Researcher: The target is a gamma-butyrobetaine hydroxylase-like N-terminal domain-containing protein from Nitrosomonadaceae, and the binder is a nanobody, with each chain numbered sequentially from its first residue.

Target sequence: MQVKTISSNIPNGTLEILWNDGKRQLFTHAFLRTRCQCAHCKSYRLQGKATDVVSPQLRISGIHPAGMYGVQFIFNDGHDRGIYPWTYLRDLAP

Starting nanobody: QVQLQESGGGLVQAGGSLRLSCTASGRTFSIYTMGWFRQAPGKDREFVAAINRSGGSTDNAGSVKGRFTISRDNAKNTVYLQMNSLKPEDTAVYYCAAIQMFPGFPFARLDYWGQGTQVTVSS

Modelled complex:
């Protein structure tokens, strides 16, 4: 499966993914931040320090391809290590 | 990335005119194809008009051809929608969008959306 469109609504803090098979997913930017799988975030969760609480004002400040593998989201809290594989994103449910 | 703010909506009688504006901040405005979309209550968002990066080419939905004109001023980071001969069926929230092809996926694109501005056309 391939991604057709990524639509970011910064004022509302939402991100929509439209897949080429017609599947639509709607996420908040905050939800995506809680689902970061970078090494730092994984380590933080294993230490029992992770929290599901993030500011509702948290926003994605950058969206960049990660080759054909996935997408990088940069967040305005300074977190920039998050690579989200397409297969991971497709299986996410808010 | 780019942040968009629409303005210029309001209440107008059928046959009247409004001009919508959308001001962009963030990345260079001139790299985006710009578009206007609208969503009436209970309906899907629909395309209204688009303008290429330089402003040299426009495209309009059939339902608004001859009545709406999209334009842009790259020096002011602003895209406009001039709406003439308004009809009650034009009532909707109007959204500005900045459109960029998503690098690495030839068919993928990245859209940035504004909050929308309400247009209400009374009969």
């Amino acid at each position: 499966m391939q991604v057709k469109t990524i639509s970011s609504n910064i004022p509302n803090g939402t991100l929509e993914i439209l897949w080429n098979d017609g599947k639509r997913q709607l996420f908040t930017h905050a939800f995506l931040r809680t689902r970061c799988q970078c090494a730092h975030c994984k380590s933080y969760r294993l230490q029992g320090k992770a929290t599901d609480v993030v500011s509702p004002q948290l926003r994605i400040s950058g969206i960049h391809p990660a080759g054909m593998y996935g997408v990088q989201f940069i967040f305005n809290d300074g977190h920039d290590r998050g690579i989200y594989p397409w297969t991971y994103l497709r299986d996410l449910a808010p | 990335q780019v942040q968009l703010q629409e303005s210029g909506g309001g209440l107008v009688q059928a046959g009247g005119s409004l001009r919508l504006s959308c001001t962009a901040s963030g990345r260079t405005f001139s790299i985006y194809t710009m578009g206007w979309f609208r969503q009436a209550p209970g309906k899907d968002r629909e395309f209204v008009a688009a303008i290429n990066r330089s402003g040299g080419s426009t495209d309009n939905a059939g339902s608004v051809k001859g009545r709406f004109t999209i334009s842009r001023d790259n020096a002011k980071n602003t895209v406009y929608l001039q709406m003439n001969s308004l009809k009650p069926e034009d009532t909707a929230v109007y959204y500005c969008a900045a459109i960029q092809m998503f690098p690495g996926f030839p068919f993928a694109r990245l859209d940035y959306w504004g909050q929308g501005t309400q247009v209400t056309v009374s009969s």

Modeller: Every structure and every verdict on binding here comes from computation; nothing has been measured in a laboratory.

Researcher: The first candidate changes two aromatic residues in the nanobody's CDR3 loop, Phe102Ile and Phe105Met. What happens?

Modeller: Computed binding goes down. In the starting design, Phe102 sits against the target's Ile6, Ile63, Pro65, Val71 and Trp86, while Phe105 touches Met68 and Trp86. With both changed, the model finds no placement it trusts. Perhaps the smaller, non-aromatic side chains fill this greasy patch less well, though the pair can't be separated. The start remains the best design so far.

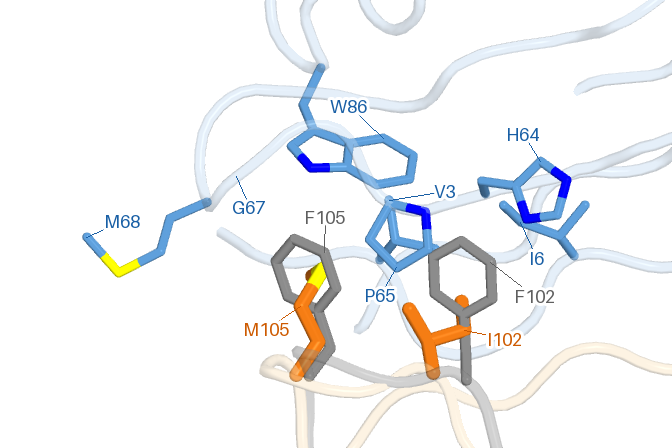
Phe102Ile and Phe105Met near the target's Ile6, Pro65, Met68 and Trp86, with old side chains gray, new ones orange and target residues blue. In every panel, a dashed line is a polar contact in that particular model; the discussion ignores those that don't recur across predictions.

Researcher: Next, further along CDR3, come Arg109Pro and Asp111Val.

Modeller: The predicted effect is negative. Both original residues pair through their backbones with the target, Arg109 with Lys4 and Ile6, and Asp111 with Ile6 and Ser8. Their side chains also touch Thr5 and Ser7 respectively. The new pose is unreliable. Proline is a poor partner in backbone pairing, which may contribute, but valine's share is unknown. Neither substitution is kept.

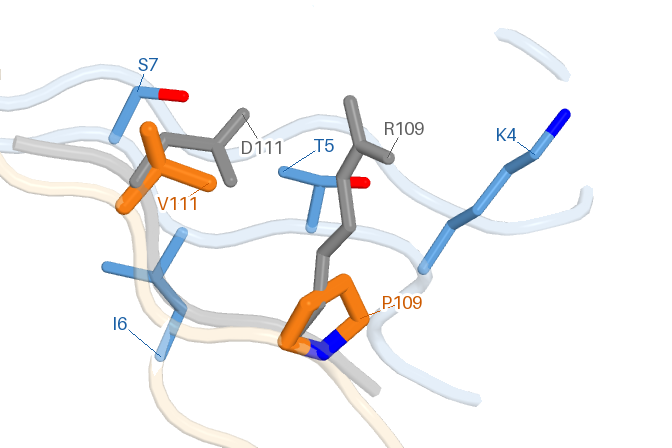
Arg109Pro and Asp111Val beside the target's Lys4, Thr5, Ile6 and Ser7.

Researcher: What about a triple candidate in CDR3, Phe102Val, Phe105Met and Leu110Phe?

Modeller: It is predicted to impair binding. Leu110 normally rests on the target's Ile6 and Ile63, close to where Phe102 makes its own contacts. Once all three change, no dependable interface remains to inspect. Shrinking one side chain while enlarging its neighbor may upset the fit, but no single substitution can be blamed. The start still stands.

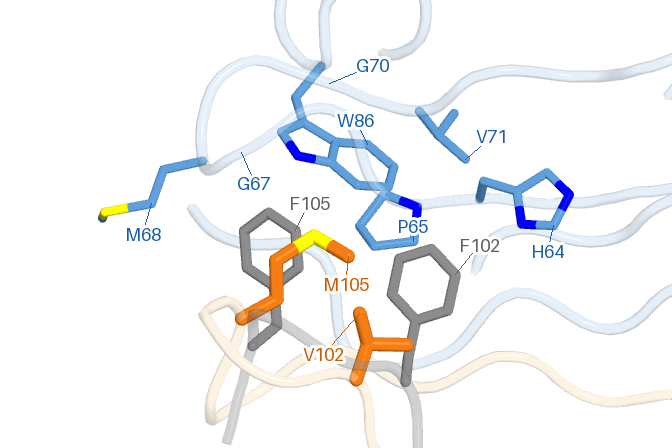
Phe102Val and Phe105Met near the target's Pro65, Met68, Val71 and Trp86.

Researcher: And Phe105Leu with Ala108Val, again in CDR3?

Modeller: Computed binding goes up, so both substitutions are carried forward. Leu105 keeps the contact with the target's Met68 but gives up the one with Trp86. At 108, alanine only grazes Val3 and Lys4, whereas valine sits firmly against Val3. That extra greasy contact is a plausible source of the gain, although the two changes arrive together.

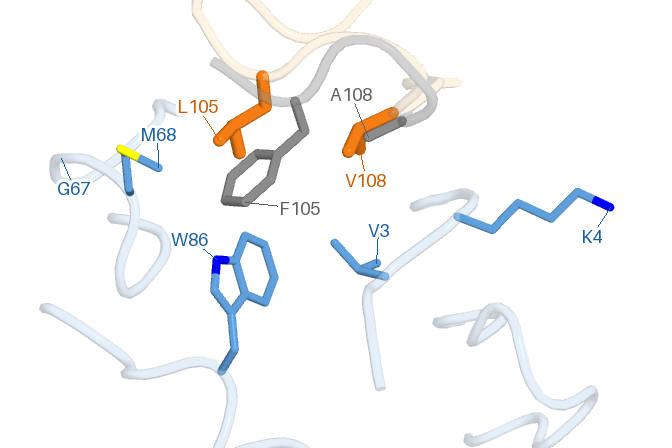
Phe105Leu and Ala108Val near the target's Val3, Lys4, Met68 and Trp86.

Researcher: On that new background, the next candidate has one substitution, Asp111Lys.

Modeller: The predicted effect is positive, and here the credit is clear: Lys111 joins the best design so far. Its backbone still pairs with the target's Ile6 and Ser8, and its side chain touches Thr5 as well as Ser7. A backbone hydrogen bond from the nanobody's Gly114 to Asn9 disappears. Lysine's longer reach probably helps outweigh that loss.

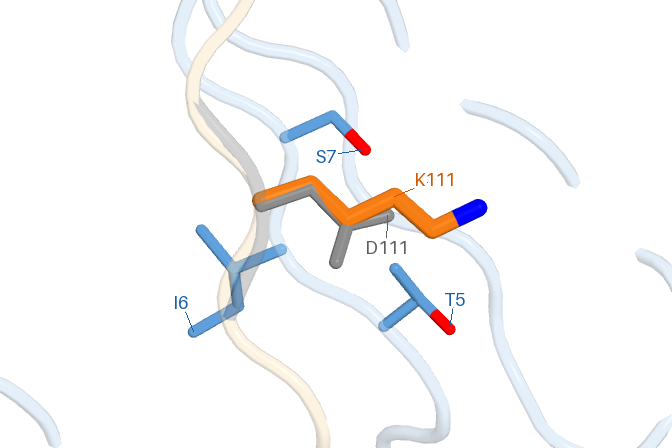
Asp111Lys beside the target's Thr5, Ile6 and Ser7.

Researcher: Now three neighbors change at once: Leu110Thr, Lys111Met and Tyr112Phe.

Modeller: Computed binding goes down sharply. Before the change, Leu110 covers the target's Ile6 and Ile63, Lys111 touches Thr5 and Ser7, and Tyr112 lies against Ser8. Afterwards the model can't place the nanobody reliably. Threonine is smaller and more polar than leucine, a likely handicap beside two isoleucines, but the other changes may matter as much. All three are dropped.

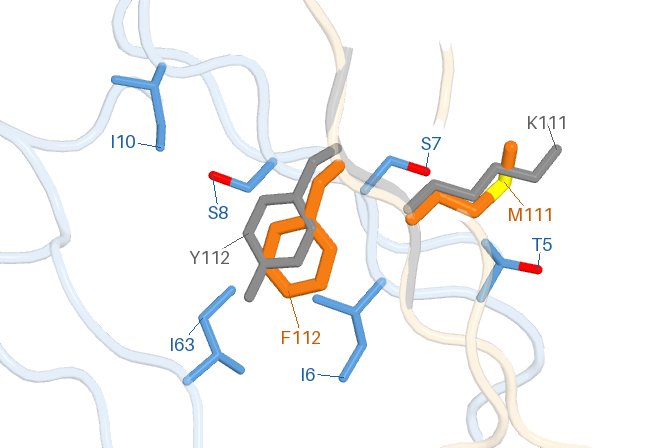
Lys111Met and Tyr112Phe near the target's Thr5, Ser7, Ser8 and Ile10.

Researcher: How does Pro103Arg with Val108Gln fare?

Modeller: It is predicted to impair binding. Pro103 loses its contact with the target's Pro65 when it becomes arginine. Gln108 trades valine's contact with Val3 for backbone pairing with Lys4. Nearby, Pro106 gains Trp86 and Phe107 gains Val3 and Ile6, but Phe102 lets go of Ile6, Ile63 and His64. Polar replacements probably suit these greasy contacts poorly. The best design so far is unchanged.

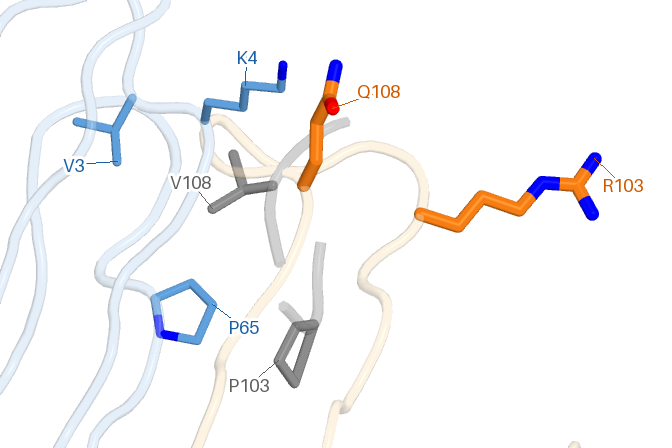
Pro103Arg and Val108Gln near the target's Val3, Lys4 and Pro65.

Researcher: Then Phe102Ile, Leu105Met and Phe107Tyr, all in CDR3.

Modeller: Computed binding goes down. This time the pose is readable: Phe102 spans the target's Ile6, Ile63, His64, Pro65, Val71 and Trp86, while Ile102 keeps only Pro65. Met105 gains firmer contact with Pro65 and Trp86, and position 107 merely brushes Lys4 either way. The smaller side chain at 102 is the likeliest weakness, though not an isolated one. Nothing carries over.

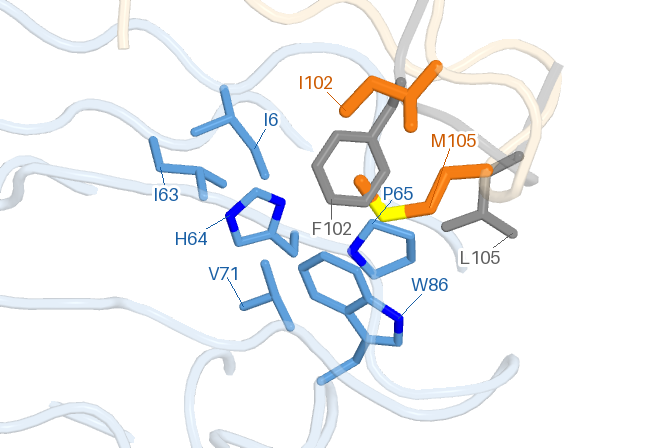
Phe102Ile and Leu105Met near the target's Ile6, Ile63, Pro65 and Trp86.

Researcher: The next candidate combines Met101Pro and Phe107Gly, still in CDR3.

Modeller: It is predicted to improve binding, and both substitutions are kept. The contacts don't explain why. Residue 101 has no lasting contact with the target before or after, and residue 107 just grazes Lys4 in both versions. Proline stiffens a chain and glycine loosens it, so a change in loop shape is possible, but that is only a guess.

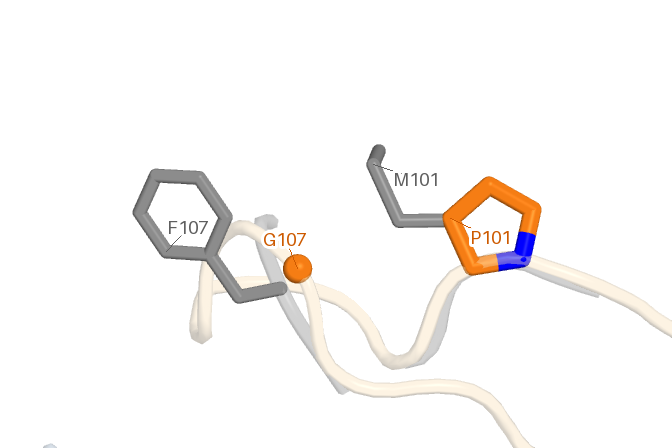
Met101Pro and Phe107Gly in the nanobody's CDR3, with no target residue close enough to be drawn.

Researcher: What do Val108Glu, Arg109Leu and Tyr112Gln do together?

Modeller: Computed binding falls a long way. Val108 had been resting on the target's Val3, Arg109 pairing by backbone with Lys4 and Ile6, and Tyr112 touching Ser8. None of this can be traced in the new model, whose pose is untrustworthy. A charged glutamate is an unlikely match for Val3, but the blame can't be divided. The previous best stays.

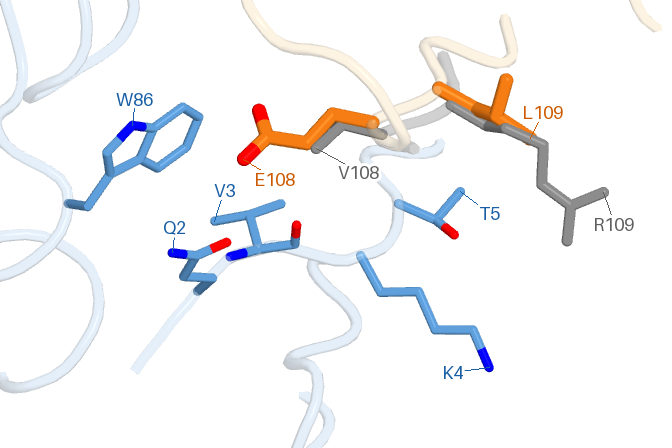
Val108Glu and Arg109Leu near the target's Val3, Lys4, Thr5 and Trp86.

Researcher: And Leu110Ile with Tyr112Gln?

Modeller: The predicted effect is strongly negative. Leu110 contacts the target's Ile6 and Ile63, and Tyr112 contacts Ser8, yet the pair of replacements leaves no credible pose. Isoleucine is about as greasy as leucine, so losing tyrosine's aromatic ring may be the larger problem. The candidate doesn't test that separately, and neither change is retained.

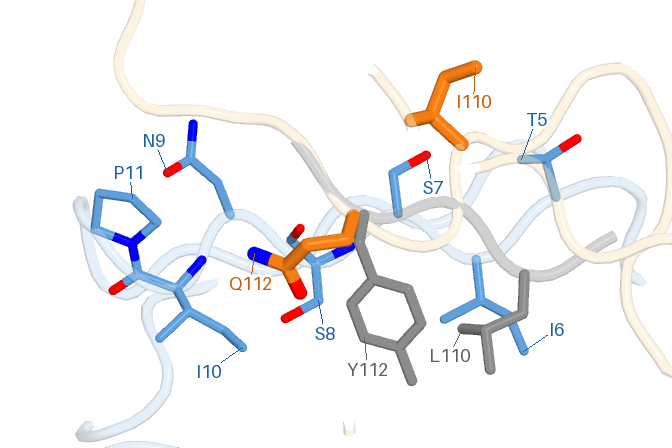
Leu110Ile and Tyr112Gln, laid onto the earlier design's pose, near the target's Ile6, Ser8 and Ile10.

Researcher: Consider Val108Ile with Lys111Leu.

Modeller: It is predicted to impair binding, even though several contacts look richer. Ile108 reaches the target's Ile6 and Trp86 as well as Val3. Leu111 keeps the backbone pairing with Ile6 and Ser8 and touches both Thr5 and Ser7. Leu105, however, loses Trp86. Removing lysine's positive charge might matter, but the contacts don't settle it. Val108 and Lys111 remain.

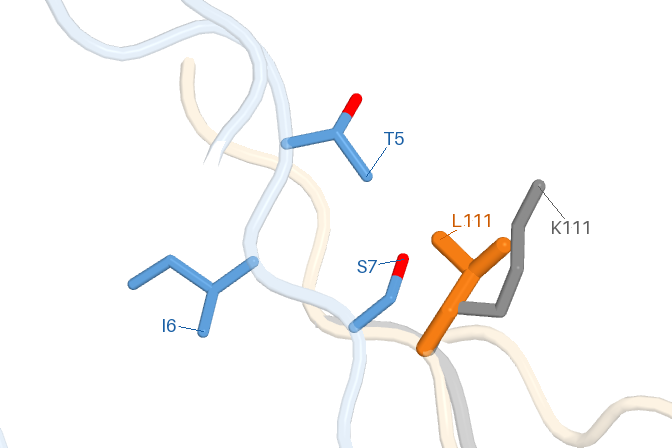
Lys111Leu beside the target's Thr5, Ile6 and Ser7.

Researcher: Does Gln100Ile, Phe102Leu and Arg109Leu change the picture?

Modeller: Computed binding goes down. Residue 100 finds no stable target contact in either form, and position 109 keeps its backbone pairing with Lys4 and Ile6. Phe102 touches the target's Ile6, Ile63, His64, Pro65 and Trp86, but Leu102 retains only Pro65. New contacts from Leu105 to Pro65, Lys111 to Thr5 and Tyr112 to Ile10 apparently don't compensate. Losing phenylalanine's broad surface is a reasonable suspect. All three are set aside.

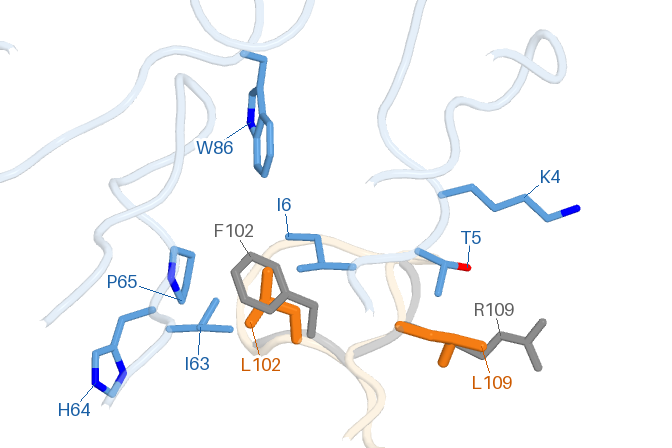
Phe102Leu and Arg109Leu near the target's Lys4, Ile6, Ile63 and Pro65.

Researcher: Next are Arg109Pro and Lys111Glu.

Modeller: Computed binding drops steeply. Both positions had paired by backbone with the target's edge, 109 with Lys4 and Ile6, 111 with Ile6 and Ser8, and Lys111 also touched Ser7. The model now offers no reliable arrangement. Proline's poor fit to backbone pairing may be one cause and the reversed charge another. The best design so far keeps Arg109 and Lys111.

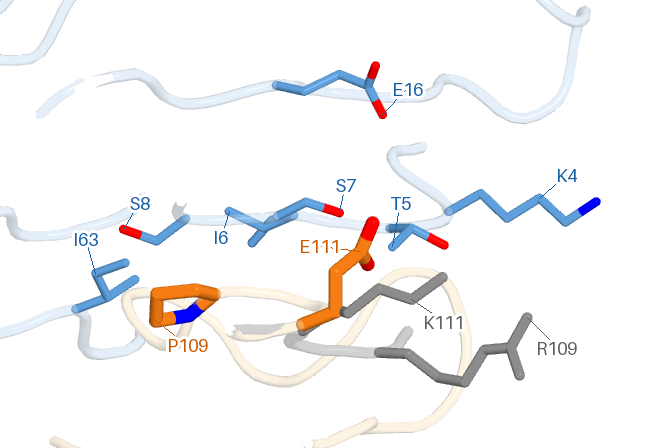
Arg109Pro and Lys111Glu, laid onto the earlier design's pose, near the target's Lys4, Ile6, Ser8 and Glu16.

Researcher: What of Arg109Tyr with Tyr112His?

Modeller: The predicted effect is negative. Tyr109 preserves the backbone pairing with the target's Lys4 and Ile6, so that isn't what fails. His112 only skims Ser8, where Tyr112 made solid contact. Histidine's smaller ring may explain the weaker touch, though Tyr109 could also contribute. Both originals stay.

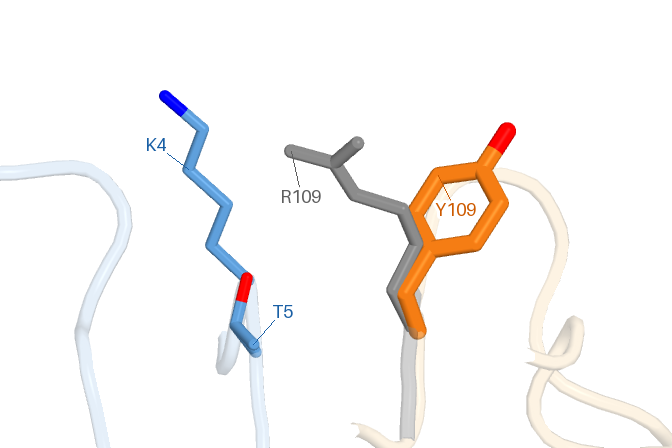
Arg109Tyr beside the target's Lys4 and Thr5.

Researcher: Now a candidate spread across three loops: Arg27Ile in CDR1, Asn52Ser in CDR2 and Gln100Arg in CDR3.

Modeller: Computed binding goes up, and all three are carried forward. None of these residues holds a steady target contact before or after, so any benefit is indirect. Elsewhere, the nanobody's Val2 and Tyr112 both gain the target's Ile10, while Phe102 loses Trp86. The added contacts may help, but nothing shows which substitution brings them about.

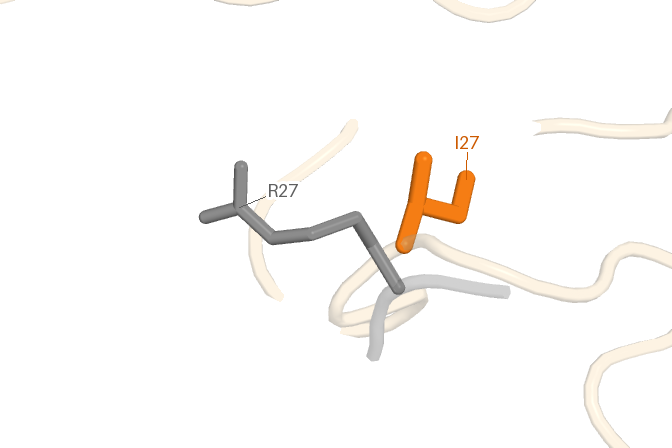
Arg27Ile in the nanobody's CDR1, with no target residue close enough to be drawn.

Researcher: Arg109Pro now appears alone. What does it do?

Modeller: Computed binding plunges, and this time no other change shares the blame. Arg109 pairs by backbone with the target's Lys4 and Ile6; with proline there, the model has no pose worth trusting. Proline's inability to pair like other residues is the probable reason. Arg109 stays.

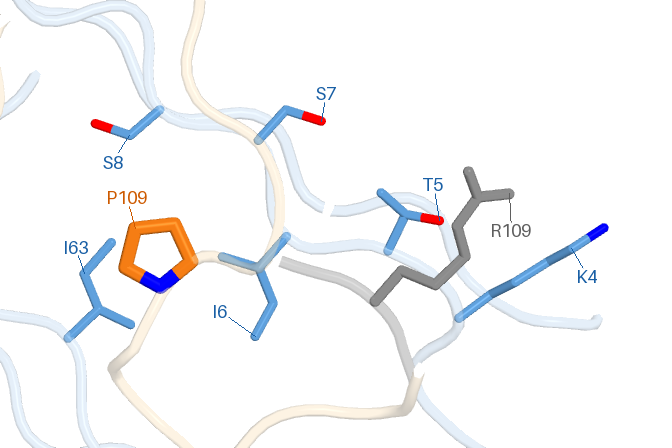
Arg109Pro, laid onto the earlier design's pose, near the target's Lys4, Thr5 and Ile6.

Researcher: And Val108Phe, Leu110Trp and Tyr112Arg together?

Modeller: This is predicted to impair binding severely. Val108 rests on the target's Val3, Leu110 on Ile6 and Ile63, and Tyr112 on Ser8 and Ile10. The replacements leave no dependable pose. Two much bulkier side chains may not fit, and arginine swaps an aromatic ring for a charge, but the effects can't be untangled. The substitutions are rejected.

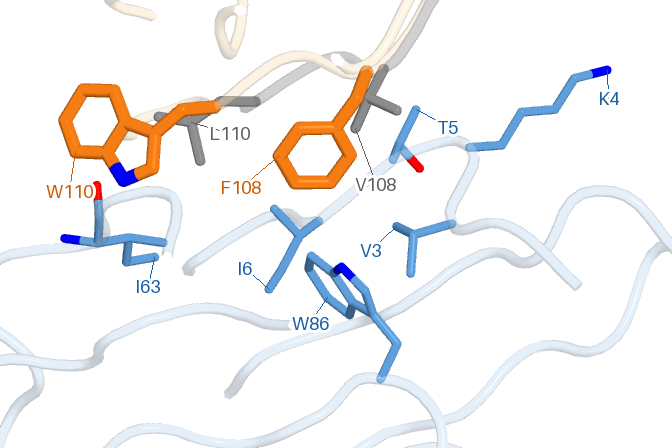
Val108Phe and Leu110Trp near the target's Val3, Ile6, Ile63 and Trp86.

Researcher: So which design finishes as the overall best?

Modeller: The one that gained Arg27Ile, Asn52Ser and Gln100Arg, on top of Met101Pro, Phe105Leu, Phe107Gly, Ala108Val and Asp111Lys. Its computed binding is far above the start's, with a confident predicted interface.

Final nanobody: QVQLQESGGGLVQAGGSLRLSCTASGITFSIYTMGWFRQAPGKDREFVAAISRSGGSTDNAGSVKGRFTISRDNAKNTVYLQMNSLKPEDTAVYYCAAIRPFPGLPGVRLKYWGQGTQVTVSS

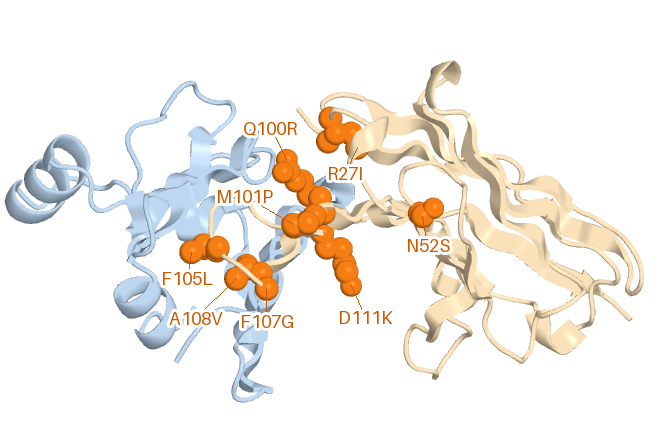
The whole final complex, with the target pale blue, the nanobody pale orange and the side chains that differ from the start shown as orange spheres.

Researcher: What does this target want from a binder?

Modeller: The predictions favor a CDR3 that combines greasy contacts with backbone pairing. Position 102 favors phenylalanine, lying across Ile6, Ile63, His64 and Pro65; isoleucine, valine and leucine all appear in weaker candidates, always with other changes. Leucine at 110 and a modest greasy residue, valine, at 108 look best, with the same caution. Proline at 103 suits Pro65, though only arginine was tried instead.

Researcher: And the stretch that pairs with the target?

Modeller: Avoid proline at 109, the clearest warning here, because that backbone pairs with Lys4 and Ile6. Keeping the pairing isn't enough, since candidates with leucine or tyrosine there also fall short. At 111, lysine beats aspartate on its own, while methionine, leucine and glutamate appear only in losing combinations. Tyrosine at 112 seems worth keeping for Ser8 and Ile10. Framework residues Gln1, Val2, Trp113 and Gln115 also touch the target, but no candidate changes them. The gains from residues away from the interface remain unexplained.